Q: An antibody Fv covers one face of a bacterial helix-turn-helix protein, and mutations are tried on it one round after another. These are the sequences, numbered straight through along each chain.
Target: MGYFEKIYRSDLSHRARAVYMYLKDRADSSGSCWPGINTIAVELGLSRSTVKRALAELCREELIAKLPRQRSNGGCTSNLYRLL
Starting VH and VL: VH: QVQLQQSDAELVKPGASVKISCKASGYEFTFYSMHWVKQKPEQGLEWIGYIRLYYDEIKYNEKFKGKATLTADKSSSTAYMQLNSLTSEDSAVYFCKMSKHGYWGQGTTLTVSS VL: DIVMTQSQKFMSTSLGNRVSVTCKASQNIRLRLAWFQQKPGQSPKTLIYSADLRYSGVPDRFTGSGSGTDFTLTINNVQSEDLAEYFCQQSKNEPYTFGGGTKLEIK

Here is the predicted structure of the unmutated complex.
Amino acid sequence: MGYFEKIYRSDLSHRARAVYMYLKDRADSSGSCWPGINTIAVELGLSRSTVKRALAELCREELIAKLPRQRSNGGCTSNLYRLL
Amino acid sequence: QVQLQQSDAELVKPGASVKISCKASGYEFTFYSMHWVKQKPEQGLEWIGYIRLYYDEIKYNEKFKGKATLTADKSSSTAYMQLNSLTSEDSAVYFCKMSKHGYWGQGTTLTVSS
Amino acid sequence: DIVMTQSQKFMSTSLGNRVSVTCKASQNIRLRLAWFQQKPGQSPKTLIYSADLRYSGVPDRFTGSGSGTDFTLTINNVQSEDLAEYFCQQSKNEPYTFGGGTKLEIK
Repeated sequence: MGYFEKIYRSDLSHRARAVYMYLKDRADSSGSCWPGINTIAVELGLSRSTVKRALAELCREELIAKLPRQRSNGGCTSNLYRLL
Repeated sequence: QVQLQQSDAELVKPGASVKISCKASGYEFTFYSMHWVKQKPEQGLEWIGYIRLYYDEIKYNEKFKGKATLTADKSSSTAYMQLNSLTSEDSAVYFCKMSKHGYWGQGTTLTVSS
Repeated sequence: DIVMTQSQKFMSTSLGNRVSVTCKASQNIRLRLAWFQQKPGQSPKTLIYSADLRYSGVPDRFTGSGSGTDFTLTINNVQSEDLAEYFCQQSKNEPYTFGGGTKLEIK
């Protein structure tokens, strides 16, 4: 299967496709990444609300999972995203 | 590898309830929906509903509301389907299925007999 | 509910032939269609998702095609292990309905 075949064969919104490609680009060898919402928005030229809606769409389509992430000192921060 | 192991076949009387289990392994259980499907000989397959722990989301085919109750236990990676007020029409093979469209449980045969 | 129709309940063929199983949706489901194979006495196995994407481990002689309302599963070079019933399922709208199935026999 091609690197982005899941996206090209989907009926995802344009914004959801962009966010998926961004997350896949950032993912480590386990398929995980943890960019903040603001970082995603700035780097893709999208509003925060558009990024949140795109992430929700990807989760609903079971293309990613979103988990709370804690800092090493126990504080909460950005979510962890797992490519499914 | 992904494996879905369902509980053993059940023989029950009309009016009773039964709880079928589906133990998942080989993947992150809470990230994927778990679907349930009914198969009767000559009547094909019917989608019952799904449960997805990640979003605390449960969806039912309207036909099975009140008949089926879906639950799951994260700690044991096990999904459950309870069927209530059993009649002979509930006699079927029931499958759990991982929503990524790849993996099905082996099926649990339910026989409702007086 | 979206009705999925597999108009051929039975099909018969010979080894090495090409067969096509059809599935028609009562509404536009875009690409939200999967194909499953169920061999006698076994649970179903996913062959195709998103209308034409093969699931992991599925031989390339299985191909899916179509969009909207008309879908086809094509089996090239039919093998003896392809003796099974084939179902389509839509995932566009709940409830996620199945077609009635097509039994493939090898004469």
What does the covered surface look like?

A: It is a mostly charged patch with a few greasy spots. VL sits over the first helix and the loop after it, around Glu5, Arg9 and Asp11 of the target. VH covers the end of another helix and the strands beyond it: Cys59, Arg60, Glu62, Ala65, Lys66 and Leu67, with Arg82 and Leu84 alongside. Binder residues are marked VH or VL here; the others belong to the target. The structures and the binding outcomes discussed here all come from computer prediction, not from experiment.

Q: Start with VL D52S, in CDR-L2. Compared with the parent sequence, does this version improve predicted binding?

A: Yes, binding is predicted to improve by a large margin. VL Asp52 forms a salt bridge with target Arg9. VL Ser52 gives that up, but its backbone hydrogen-bonds to Arg9, and nearby VL Leu31 now rests against Ser10. Losing a salt bridge would not normally suggest a gain, and the contacts don't explain one this large. The mutation is kept, so the parent sequence now carries VL Ser52.

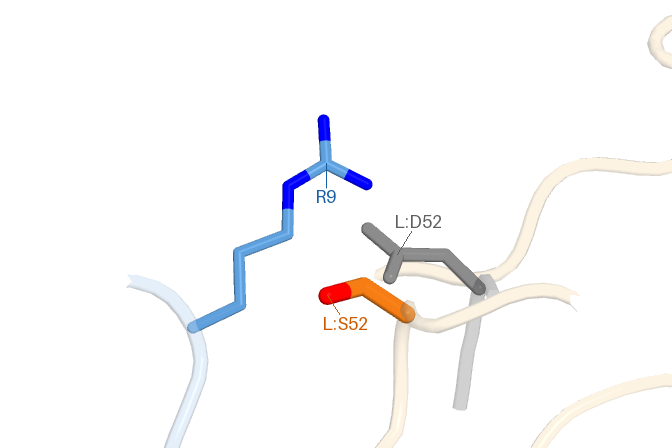
VL D52S beside target Arg9, with the old side chain in gray, the new one in orange and the target residue in blue. Dashes in these pictures mark polar contacts in a single prediction; only those that persist from model to model count as bonds in the text.

Q: Next door is VL L53D. Is it a neutral change as far as predicted binding goes?

A: No, it is detrimental, and the predicted drop is large. VL Leu53 lies against Glu5, Lys6 and Arg9 of the target. VL Asp53 gains a salt bridge with Arg9, but it also puts a negative charge close to Glu5. The likely reason for the loss is that repulsion, together with the missing nonpolar contact. Away from the mutation, VH Ser99 loses its hydrogen bond to Glu62. The parent sequence keeps VL Leu53.

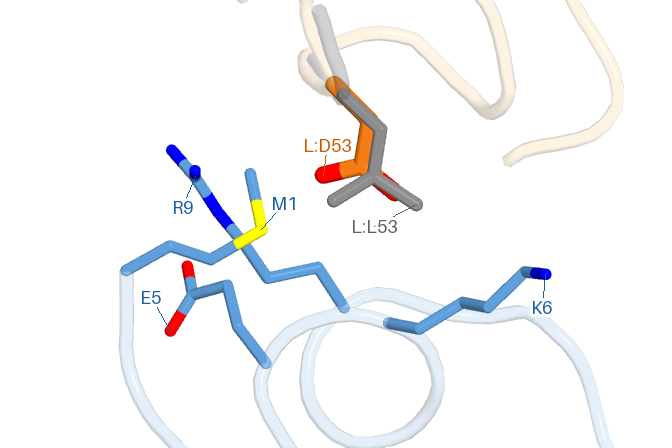
VL L53D with target residues Met1, Glu5, Lys6 and Arg9.

Q: Moving to the heavy chain, what consequence does VH R52W, in CDR-H2, have for predicted binding?

A: Binding is expected to become stronger. The side chain of VH Arg52 hydrogen-bonds to the backbone of target Cys59 and lies against Glu62. VH Trp52 drops that hydrogen bond and instead covers both Arg60 and Glu62, while VH Tyr55 loses its contact with Cys59. A broad aromatic ring probably makes better use of this surface than the arginine does. VH Trp52 joins VL Ser52 in the parent sequence.

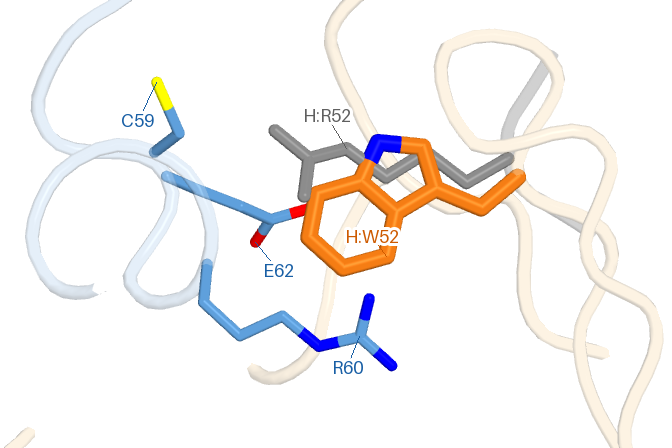
VH R52W with target residues Cys59, Arg60 and Glu62.

Q: Now two CDR-H2 mutations arrive together, VH Y50W and VH W52I. Is the double variant a predicted gain, loss or neutral?

A: Loss, and a large one by prediction. VH Tyr50 only grazes Arg60 in the parent sequence, and VH Trp50 has no lasting contact with the target. VH Ile52 keeps just a faint touch on Arg60, where VH Trp52 covers Arg60 and Glu62. The smaller, non-aromatic isoleucine may leave that surface exposed, but the round cannot separate the two mutations. Several contacts elsewhere go too, including the VH Ser99 hydrogen bond to Glu62. The parent sequence is unchanged.

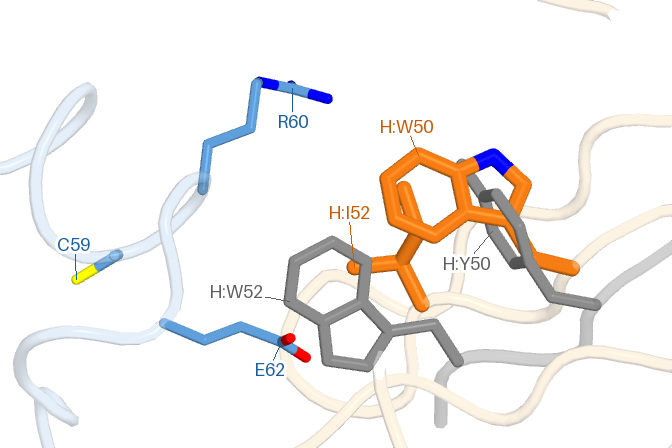
VH Y50W and VH W52I with target residues Cys59, Arg60 and Glu62.

Q: Back to the light chain and VL L53H. Does this version improve predicted binding over the parent sequence?

A: No, binding is predicted to decline. VL Leu53 now reaches Met1, Glu5, Lys6 and Arg9 of the target. The VL His53 side chain hydrogen-bonds to the backbone of Glu5 and Tyr8, yet it lies against Arg9 alone. The new hydrogen bonds probably don't repay the lost nonpolar cover. VL Ser52 also loses its backbone hydrogen bond to Arg9. Leucine stays.

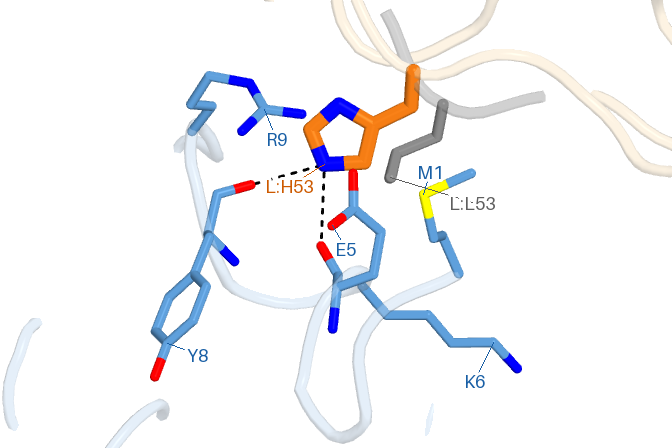
VL L53H with target residues Met1, Glu5, Lys6, Tyr8 and Arg9.

Q: VL S50Q is also in CDR-L2. Is it neutral for predicted binding?

A: Yes, it is predicted to be neutral. VL Ser50 has only a glancing contact with target Arg9, whereas the longer VL Gln50 hydrogen-bonds to Asp11. That extra bond brings no predicted benefit, perhaps because it sits at an exposed, polar spot where water can serve as well. The parent sequence keeps the serine.

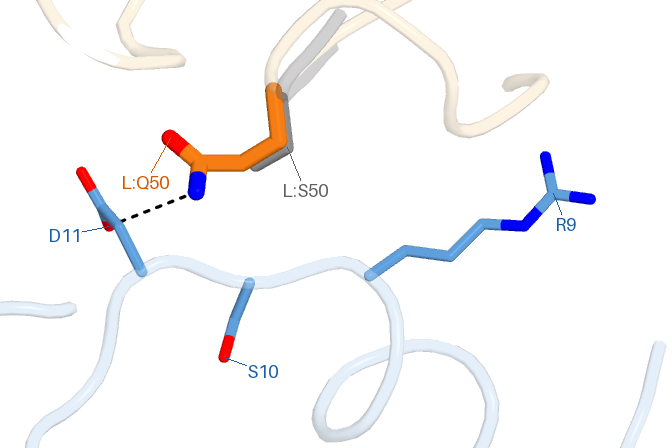
VL S50Q with target residues Arg9, Ser10 and Asp11.

Q: What consequence do VL S52N and VL L53V, made together, have for predicted binding?

A: Binding is expected to become much weaker. VL Ser52 loses its backbone hydrogen bond to target Arg9, and VL Asn52 merely brushes that residue. VL Val53 touches only Glu5, whereas VL Leu53 also covers Met1, Lys6 and Arg9. Valine is shorter, which fits the lost reach, but the two mutations cannot be judged separately. A new salt bridge between VH Glu28 and Arg82 does not rescue the pair. Neither mutation is kept.

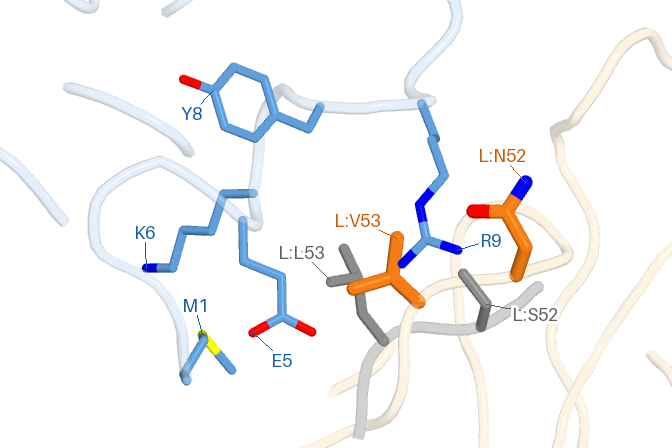
VL S52N and VL L53V with target residues Met1, Glu5, Lys6, Tyr8 and Arg9.

Q: VH Y32R in CDR-H1 comes paired with VH Y55F in CDR-H2. Is that a predicted gain, loss or neutral?

A: Gain, by prediction. VH Tyr32 lies against Glu62 and Leu84 of the target. VH Arg32 stays on Leu84, and its side chain hydrogen-bonds to the backbone of Glu62. VH Tyr55 gives up a hydrogen bond to the backbone of Arg60, but VH Phe55 still covers Arg60 and adds Cys59. VH Glu28 also pairs with Arg82. A positive arginine near acidic Glu62 is a plausible help, though the credit can't be divided between the two. Both mutations enter the parent sequence, alongside VL Ser52 and VH Trp52.

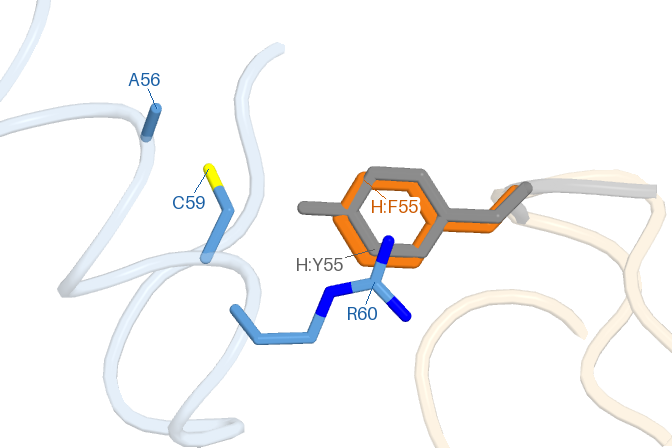
VH Y55F, one of the paired mutations, with target residues Ala56, Cys59 and Arg60.

Q: VL S91T is in CDR-L3. Does it improve predicted binding compared with the parent sequence?

A: No, binding is predicted to be on a par. Neither VL Ser91 nor VL Thr91 holds any lasting contact with the target. One extra methyl group, away from the interface, has little to act on. The serine remains.

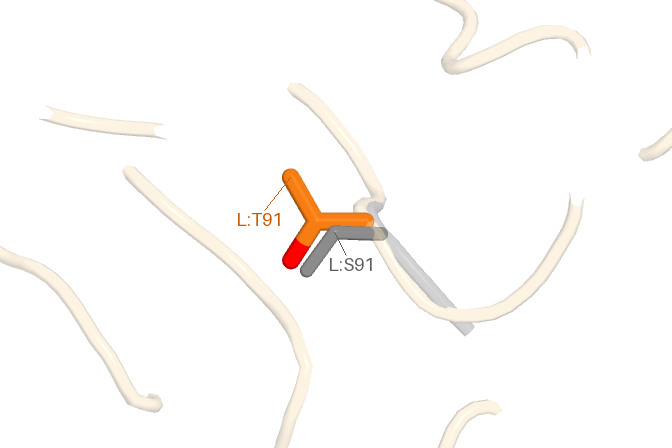
VL S91T, with no target residue close enough to be drawn.

Q: Is VL S50N neutral as far as predicted binding goes?

A: Yes, neutral by prediction. VL Ser50 just reaches target Arg9, and VL Asn50 makes similarly light contact with Arg9 and Ser10. Swapping one small polar side chain for another changes little here, in line with the glutamine tried at the same position. The parent sequence stays as it is.

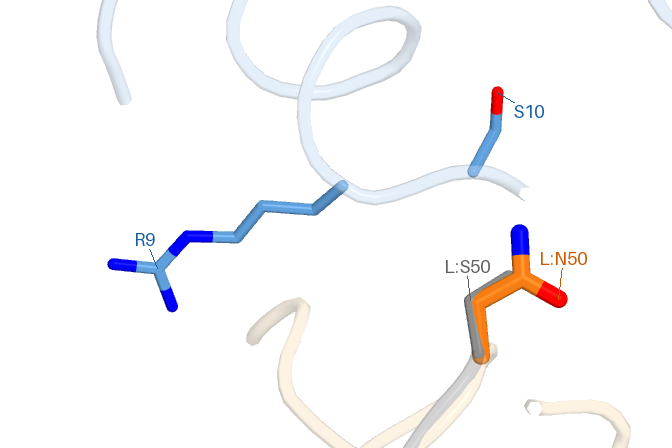
VL S50N with target residues Arg9 and Ser10.

Q: What consequence do VH F31L and VH Y54E, made together, have for predicted binding?

A: Binding is expected to become much weaker. VH Phe31 covers Ala65, Leu67 and Leu84 of the target, but VH Leu31 keeps only Leu67. VH Tyr54 rests on Cys59, and its side chain hydrogen-bonds to the backbone of Lys66; VH Glu54 has just a slight contact with Lys66. New links to Glu62 from VH Arg32 and VH Lys100 don't make up for this. The loss of aromatic contact is a likely cause, but the pair doesn't show which position matters more. Both aromatics stay.

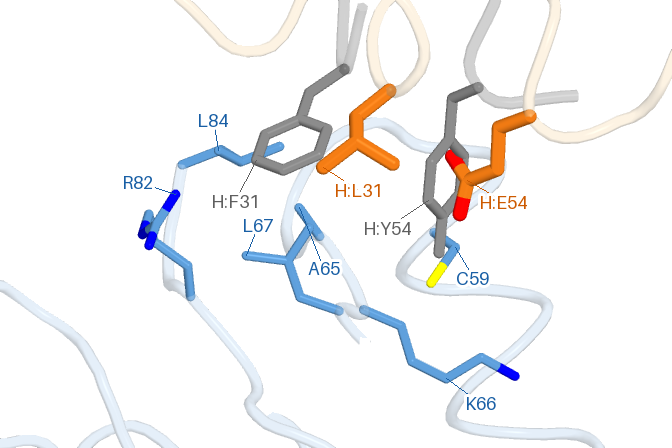
VH F31L and VH Y54E with target residues Cys59, Ala65, Lys66, Leu67, Arg82 and Leu84.

Q: VH F55V revisits CDR-H2. Is it a predicted gain, loss or neutral?

A: Neutral, by prediction. VH Phe55 lies over Cys59 and Arg60 of the target, while the smaller VH Val55 only skims Arg60. Since that contact can shrink without a predicted cost, the phenylalanine ring itself seems to contribute little. The parent sequence retains it all the same.

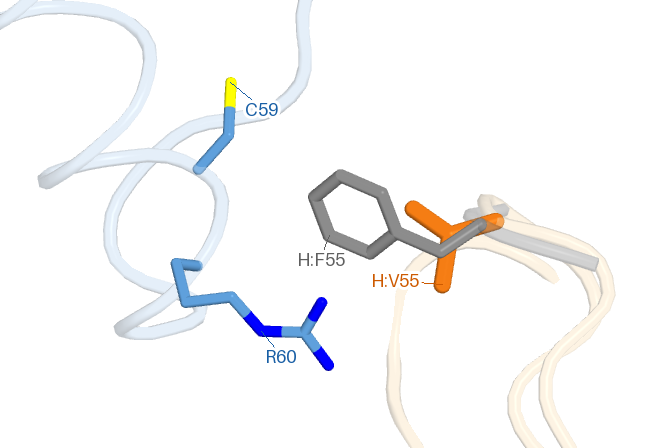
VH F55V with target residues Cys59 and Arg60.

Q: VL R54G removes a whole charged side chain from CDR-L2. Does it improve predicted binding over the parent sequence?

A: No, binding is predicted to be on a par. VL Arg54 has only a marginal contact with target Met1, and VL Gly54 has much the same. The arginine's charge has no partner on the target, which probably explains why it isn't missed. The parent sequence does not change.

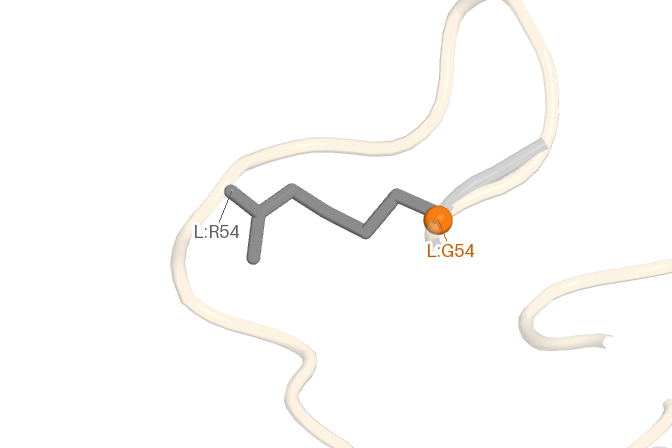
VL R54G, with no target residue close enough to be drawn.

Q: Is VL N93S, in CDR-L3, a neutral change for predicted binding?

A: Yes, it is predicted to be neutral. Neither the asparagine nor the serine has a lasting contact with the target, so a modest change in size finds nothing to gain or lose. VL Asn93 stays.

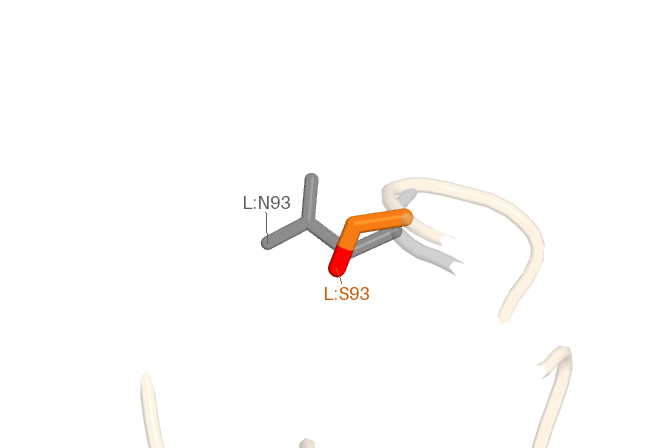
VL N93S, with no target residue close enough to be drawn.

Q: VH W52R and VH F55Y together restore two starting residues. What is the predicted consequence for binding?

A: Binding is expected to become weaker. VH Arg52 still covers Arg60 and Glu62 of the target, and its side chain hydrogen-bonds to the backbone of Cys59 and Arg60. VH Tyr55, however, touches Cys59 and Arg60 only lightly. Contacts also disappear around them: VH Phe31 leaves Leu84, VH Tyr54 leaves Cys59, and VH Arg32 loses its bond to the Glu62 backbone. Losing the tryptophan ring may matter most, given the earlier gain from R52W alone, but this round doesn't isolate it. Neither reversal is kept.

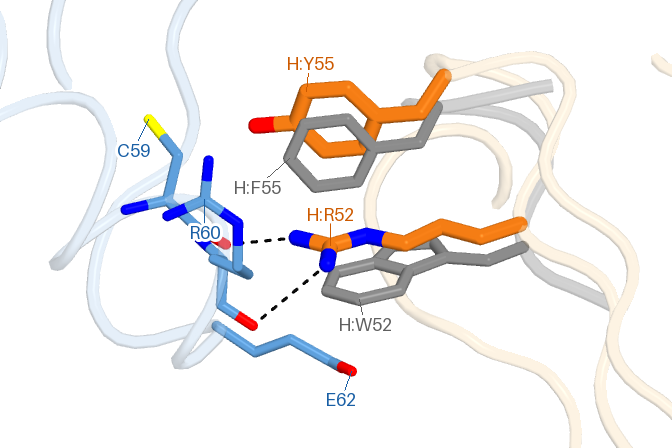
VH W52R and VH F55Y with target residues Cys59, Arg60 and Glu62.

Q: VH F31L returns, this time with VL L31K in CDR-L1. Is the pair a predicted gain, loss or neutral?

A: Neutral, by prediction. VH Leu31 keeps Ala65 and Leu84 of the target but gives up Leu67. VL Leu31 rests on Ser10 and Asp11, whereas the VL Lys31 side chain hydrogen-bonds to the backbone of Arg9. VH Arg32 loses its bond to the Glu62 backbone. Leucine is still nonpolar, which may be enough at VH 31, though one mutation could be masking the other. The parent sequence stands.

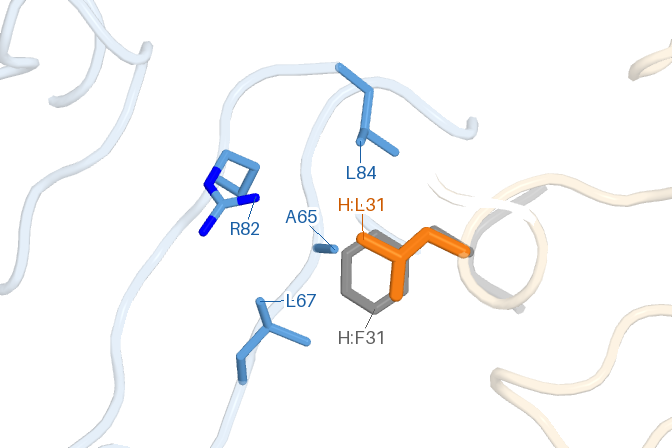
VH F31L, one of the paired mutations, with target residues Ala65, Leu67, Arg82 and Leu84.

Q: Which design is the overall best, then?

A: The one carrying VL D52S, VH R52W, VH Y32R and VH Y55F, with a large predicted improvement over the start.
Final VH and VL: VH: QVQLQQSDAELVKPGASVKISCKASGYEFTFRSMHWVKQKPEQGLEWIGYIWLYFDEIKYNEKFKGKATLTADKSSSTAYMQLNSLTSEDSAVYFCKMSKHGYWGQGTTLTVSS VL: DIVMTQSQKFMSTSLGNRVSVTCKASQNIRLRLAWFQQKPGQSPKTLIYSASLRYSGVPDRFTGSGSGTDFTLTINNVQSEDLAEYFCQQSKNEPYTFGGGTKLEIK

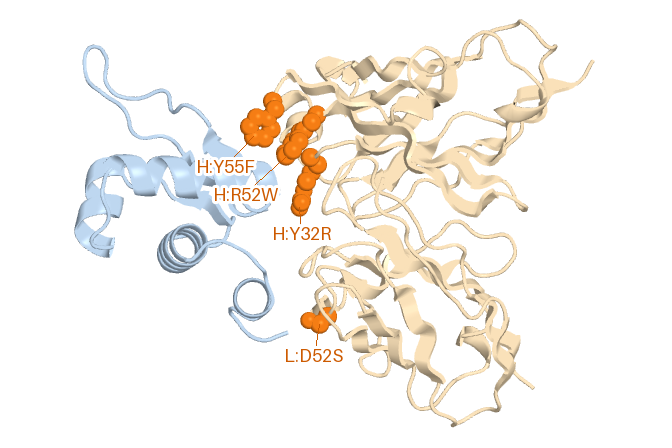
The whole final complex, with the target in pale blue, the binder in pale orange and the side chains that differ from the start as orange spheres.

Q: So what does this target want from a binder?

A: On the VL side, the predictions favor leucine at 53, spread over Met1, Glu5, Lys6 and Arg9. Aspartate and histidine each do worse there despite new polar bonds, and valine fails in a pair. Beside it, serine at VL 52 is favored over aspartate.

On the VH side, they favor tryptophan at 52, over Arg60 and Glu62. Arginine is weaker there, and isoleucine appears only in a losing pair. Aromatic residues at VH 31 and 54 suit the greasy ground around Cys59, Ala65, Leu67 and Leu84. Leucine at VH 31 is tolerated in one pair, so the glutamate at 54 is the likelier culprit in the other, though this is unproven. Arginine at VH 32 suits Glu62 and Leu84, but its benefit is never separated from that of VH Phe55, a position where valine does equally well.

Some modelled polar contacts are never tested by mutation: VH Ser33 and Ser99 with Glu62, VL Arg30 and Arg32 with Asp11, and VH Glu28 with Arg82. They make sense as charge or hydrogen-bond matches, and keeping them is the cautious choice.

What to avoid is an acid near Glu5, or trading broad nonpolar contact for a lone polar bond. VL 50, 54, 91 and 93 look free to vary, at least for the changes tried, so they offer little predicted leverage on binding.